Designing a minibinder against Hsp15

The target is the ribosome-associated heat shock protein Hsp15 from Bacteroidota.

Target sequence: MSESKRIDKWLWSVRIFKTRSLATEACKGGKVKLNGDPVKPARELKAGDEISFKQSIITRTVKVLAFPPSRVAAKLVAGFMDDLTPAEEYQRLKDMRELGPSVFHTGKGRPTKRNRRKLDNLF

Starting binder sequence: SDFSIPLYDFWIEELIDSAEEAEDPDEKRYYLRELRNALRRFRRHLRRLRRRGEGNSADFRYGILSLRDELREYRRLAQ

Nothing here is measured: the structures and the outcomes alike are computed predictions.

1. Q: Binder D59, in helix 3, forms a salt bridge with target K31. What happens with the replacement D59A? A: The design ranks worse, so the starting sequence remains the working design. The binder can no longer be placed reliably on the target. Alanine has no charge to offer a lysine, and the missing salt bridge is the likely cost.

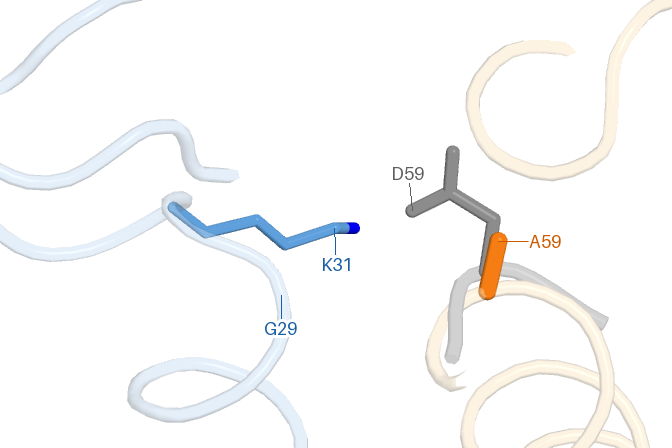
D59A with target G29 and K31, showing the old side chain in gray, the new one in orange and the target's residues in blue. Here and below, any dashes link polar atoms that lie close in one sampled model; the description keeps to bonds found in a majority of the models.

2. Q: Binder D26, in helix 2, has no lasting contact with the target. What does D26Y do? A: The ranking is about the same, and the replacement is not kept. Binder F3 gains a contact with target V103, but the tyrosine itself finds no steady partner, which probably explains why its extra bulk counts for little.

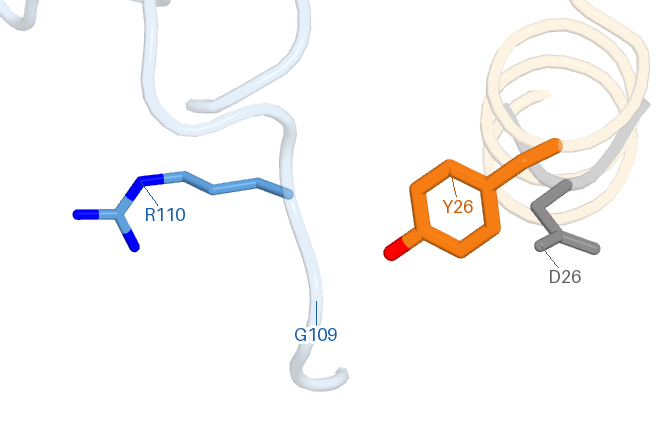
D26Y, shown with target G109 and R110.

3. Q: Further along helix 2, binder Y30 rests against target P111. How does Y30L fare? A: It ranks level with the working design, which stays as it is. The leucine does not hold on to the proline. Aromatic rings often stack well on proline, but this pairing seems to contribute little.

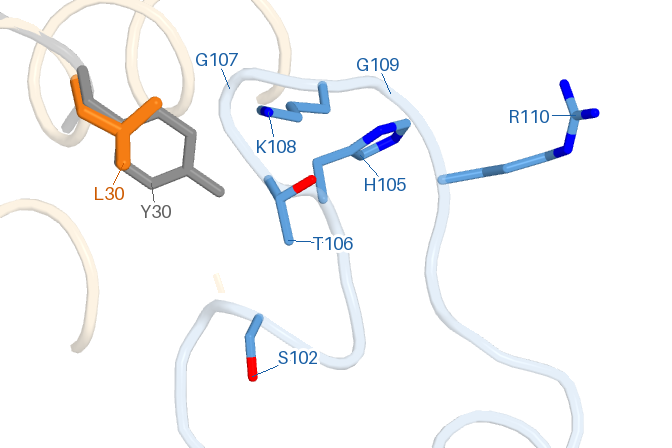
Y30L beside target S102 and the stretch from H105 to R110.

4. Q: Binder Y62, in helix 3, lies against target F17, L22, E25, A26 and K31. What follows from Y62Q? A: The design is predicted to bind more weakly, and the tyrosine stays. No dependable binding arrangement emerges. Glutamine can still form hydrogen bonds, but it presumably cannot cover this partly nonpolar patch as a broad ring does.

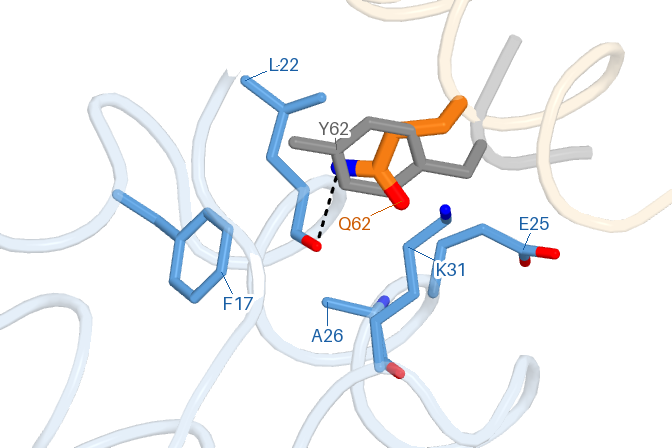
Y62Q among target F17, L22, E25, A26 and K31.

5. Q: In helix 1, binder F10 nestles among target S56, I57, L93, M96 and R97. What comes of exchanging one ring for another with F10H? A: This design ranks worse and is set aside. Its placement is too uncertain for new contacts to be read. Histidine is smaller and more polar than phenylalanine, probably a poor match for the target's isoleucine, leucine and methionine.

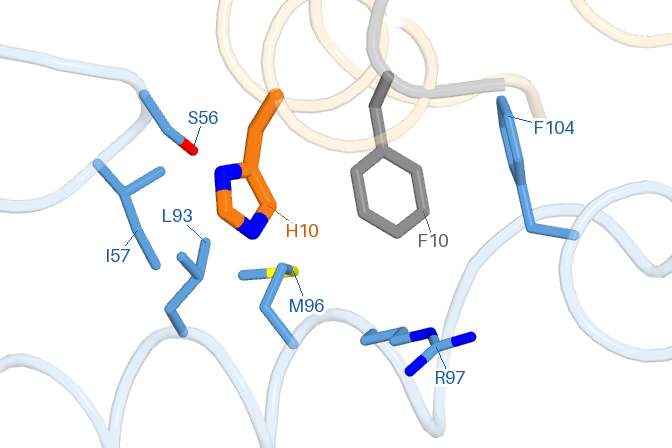
F10H with target S56, I57, L93, M96, R97 and F104.

6. Q: Binder L49, in helix 2, makes no consistent contact with Hsp15. What is the effect of L49A? A: Predicted binding is essentially unchanged, and the leucine is retained. The binder shifts, and its E13 now packs against target K18. The alanine also stays out of the interface, suggesting that the target is indifferent to side-chain size here.

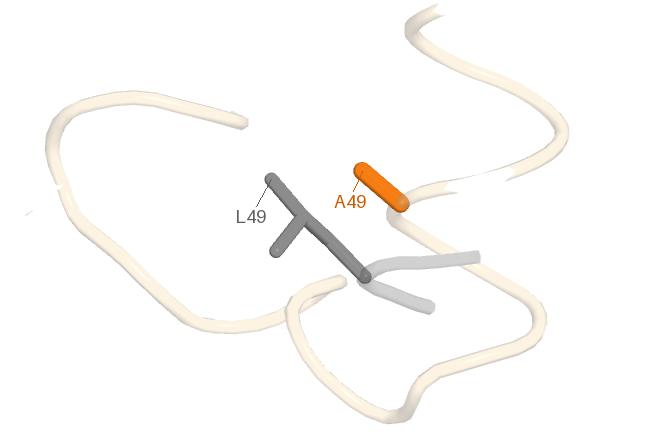
L49A, with no target residue near enough to draw.

7. Q: Binder E34, in helix 2, only grazes target H105. How does E34I compare? A: The design is predicted to bind more tightly and becomes the working design. The isoleucine packs against target F104 and H105, and binder F3 picks up target V103. A branched hydrocarbon plausibly suits these rings better than a carboxylate does. The V103 contact also appears with D26Y, without benefit, so the isoleucine's own packing is the likelier cause.

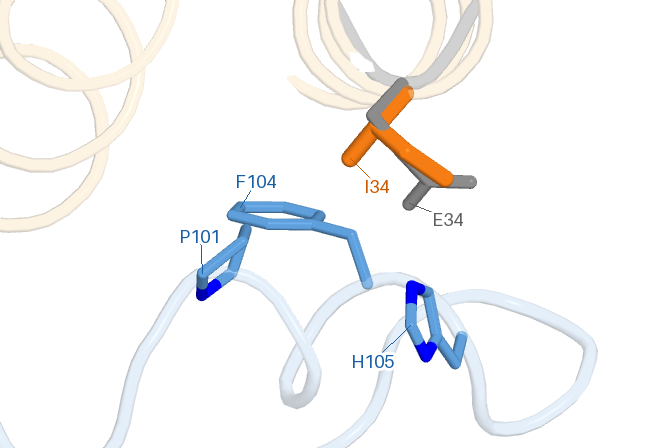
E34I with target P101, F104 and H105, the old binder overlaid on the new pose.

8. Q: Binder E73, in helix 3, lacks a steady partner on the target. What does reversing its charge with E73R bring? A: The ranking hardly moves, and the glutamate stays. The arginine sits near target K18, positive beside positive, while binder D9, D69 and E70 gain salt bridges to that lysine. The repulsion and the new attractions may roughly cancel.

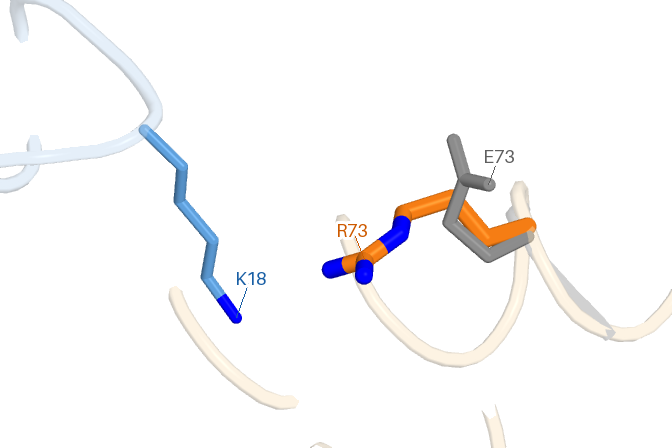
E73R and target K18, with the old binder superimposed on the new pose.

9. Q: Binder E14, in helix 1, lies along target R97 and forms a salt bridge with it. What about the charge reversal E14K? A: The design ranks far worse and is dropped. The prediction settles on no trustworthy arrangement of the two proteins. Most likely the lysine both removes an attraction and introduces a repulsion, at an arginine that binder F10 also leans on.

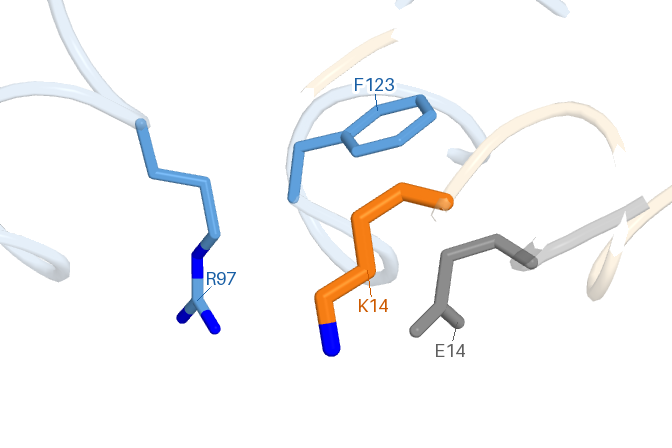
E14K, shown with target R97 and F123.

10. Q: Next door, binder L15 touches target P101. Where does L15H leave the design? A: It is predicted to bind more weakly, so the leucine remains. The histidine still meets P101, but the binder moves, adding a hydrogen bond from its R33 to target T106 and a salt bridge from its D69 to target K18. These contacts do not explain the decline; perhaps a polar ring is less at home here than a nonpolar side chain.

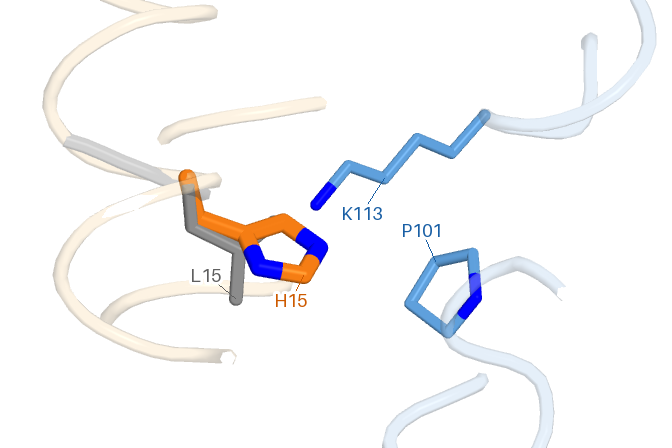
L15H with target P101 and K113, the old binder laid over the new pose.

11. Q: Binder D69, in helix 3, just brushes target K18 and T19. What does D69T do? A: This design ranks far better and takes over as the working design. The threonine packs against K18, and binder N37 gains a hydrogen bond to the backbone of target F104. An acid might seem the natural partner for lysine, but lysine also has a long hydrocarbon stem. Threonine may fit against it while costing less than aspartate to pull out of water.

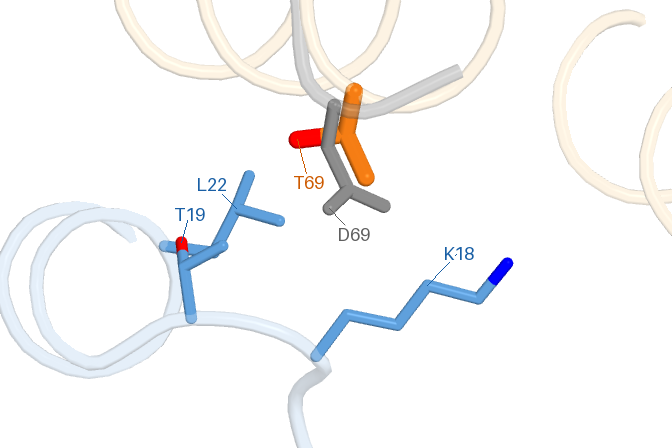
D69T beside target K18, T19 and L22.

12. Q: Binder D9, in helix 1, has no stable contact with the target. What happens when D9E lengthens it by one carbon? A: The design ranks better, and the replacement joins the working design. The glutamate only skims target S56. The binder repositions, its L15 leaves target P101, and its N37 and R41 lose hydrogen bonds to the backbones of target F104 and V103, respectively. The contacts do not account for the gain, though glutamate's greater preference for helices may contribute.

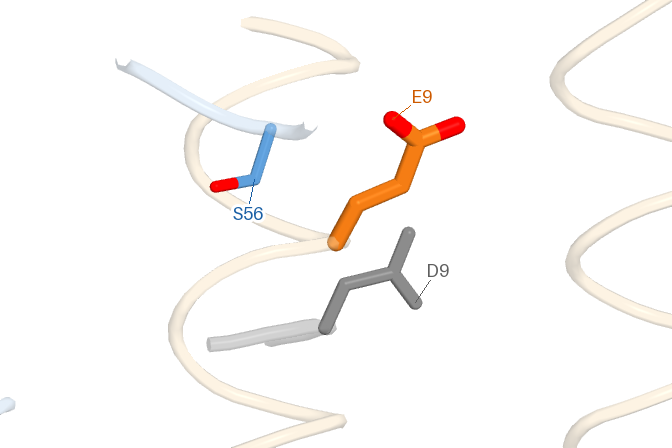
D9E, shown with target S56.

13. Q: Binder F3, in the loop before helix 1, sits against target V103 and F104. How does F3L fare? A: Predicted binding stays much the same, and the working design keeps its phenylalanine. The leucine meets target F123 instead, and binder L7 gains target I57. One set of nonpolar contacts appears to stand in for another.

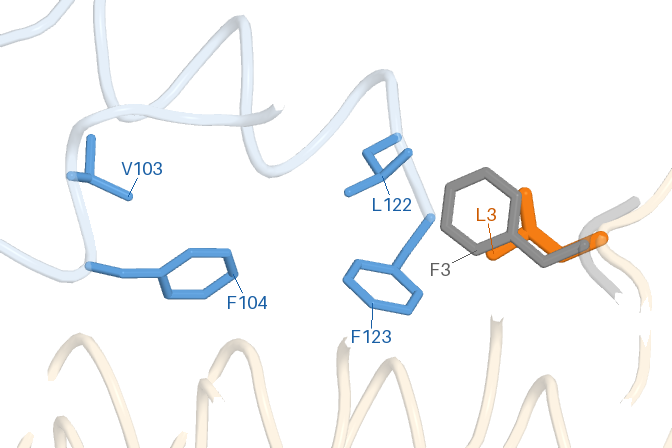
F3L among target V103, F104, L122 and F123.

14. Q: Binder G63 lies in helix 3 without any persistent target contact. What follows from G63A? A: The design ranks about even and is not adopted. The alanine finds no partner either, although the binder shifts so that its P6 meets target I57 and its N37 regains the hydrogen bond to the backbone of target F104. Alanine generally favors a helix more than glycine does, but any such benefit seems too small to register.

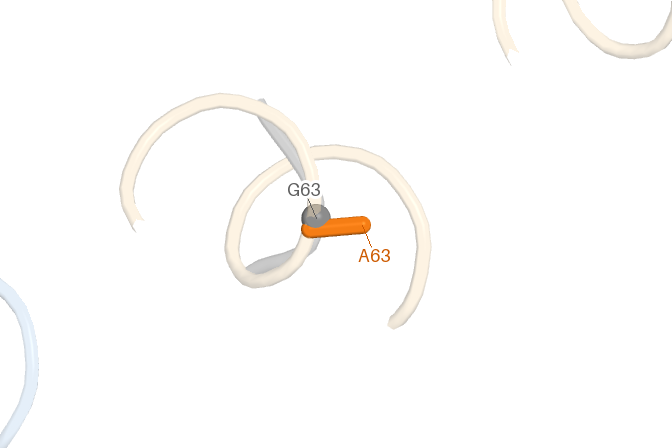
G63A, with no target residue within drawing range.

15. Q: Binder E27, in helix 2, makes only glancing contact with target P111. What is the effect of E27Y? A: There is no real change in rank, and the working design stands. The tyrosine lies along target G109, R110 and P111 and hydrogen bonds to the backbone of R110. Binder Y30 also gains a hydrogen bond to target D120, and binder R41 reaches target F123. These additions may be too peripheral to matter.

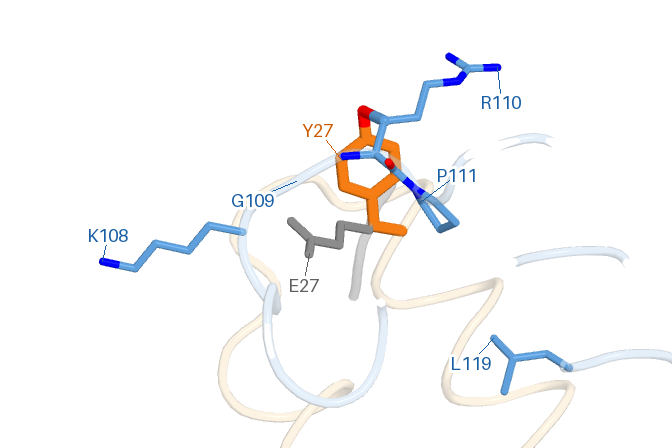
E27Y with target K108, G109, R110, P111 and L119.

16. Q: In the working design, binder L15 now rests on target F104. What does L15F bring? A: The design is predicted to bind about as tightly, and the leucine stays. The phenylalanine spans target P101 and F104. As the binder shifts, its P6 meets target I57, its I34 meets P101, and its N37 hydrogen bonds to the F104 backbone. Taken with L15H, tried on an earlier working design, this suggests that nonpolar character matters more here than shape.

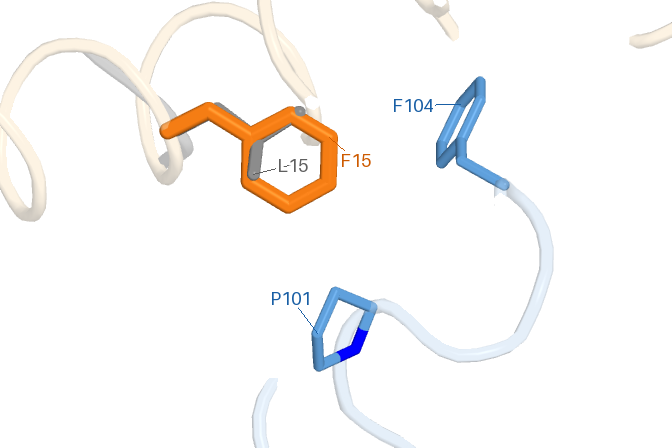
L15F with target P101 and F104, the old binder overlaid on the new pose.

17. Q: Binder Y31, in helix 2, leans on target P111. How does Y31N compare? A: The two rank about alike, so the replacement is left out. The asparagine has no steady contact, while the binder moves and its L15 returns to target P101. Either that compensates or, as Y30L also suggests, a ring against P111 is worth little.

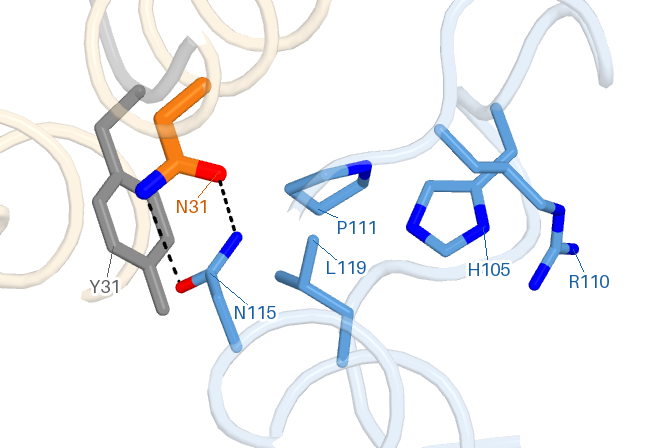
Y31N with target H105, R110, P111, N115 and L119.

18. Q: Binder E27 still scarcely reaches target P111 from helix 2. What happens with the nonpolar replacement E27L? A: The ranking holds roughly steady, and the glutamate is kept. The leucine packs against P111, and binder P6 and Y31 gain target I57 and L119, respectively, while binder Y30 hydrogen bonds to target D120. Since tyrosine and leucine both add contact without improving the rank, this position probably has little influence.

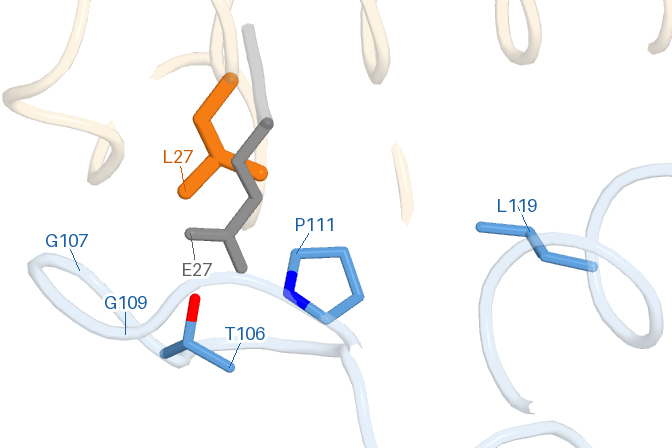
E27L beside target T106, G107, G109, P111 and L119.

The best design overall is design 12, which carries E34I, D69T and D9E. It ranks far better than the starting binder, and its interface is predicted with confidence.

Final binder sequence: SDFSIPLYEFWIEELIDSAEEAEDPDEKRYYLRILRNALRRFRRHLRRLRRRGEGNSADFRYGILSLRTELREYRRLAQ

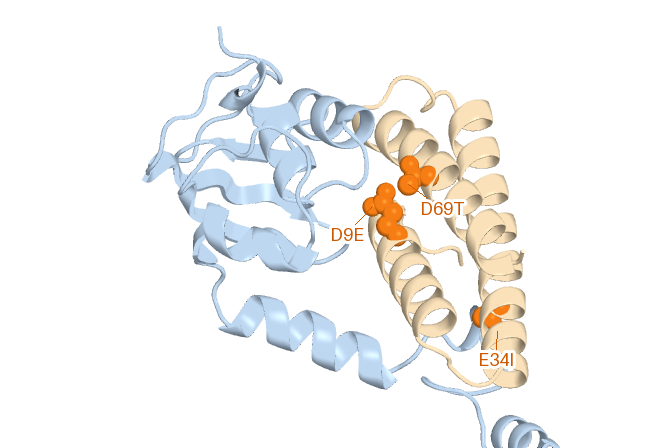
The whole final complex, with the target in pale blue, the binder in pale orange and the side chains changed by D9E, E34I and D69T as orange spheres.

What does Hsp15 want from a binder? The predictions favor large aromatic side chains at two anchors: binder F10 against target I57, L93, M96 and R97, and binder Y62 against target F17, L22, E25, A26 and K31. They also favor acids facing particular positive charges, with binder E14 at target R97 and binder D59 at target K31. Salt bridges from binder E13 to target K18 and from binder R61 to target E25 appear in both the starting and final models, though no replacement tests them.

Around target F104, the predictions favor nonpolar side chains: isoleucine at binder position 34 and leucine or phenylalanine at 15, alongside the untested W11. At binder position 69, threonine packed against target K18 is strongly preferred to aspartate. At binder position 9, glutamate is preferred to aspartate, for reasons the contacts leave open.

The changes to avoid, by these predictions, are smaller, more polar residues at the aromatic anchors, histidine at binder position 15, loss of the acid at 59 and, above all, lysine at 14. Adding or removing packing around target P111 makes little difference, so a design with more contacts is not necessarily predicted to bind more tightly.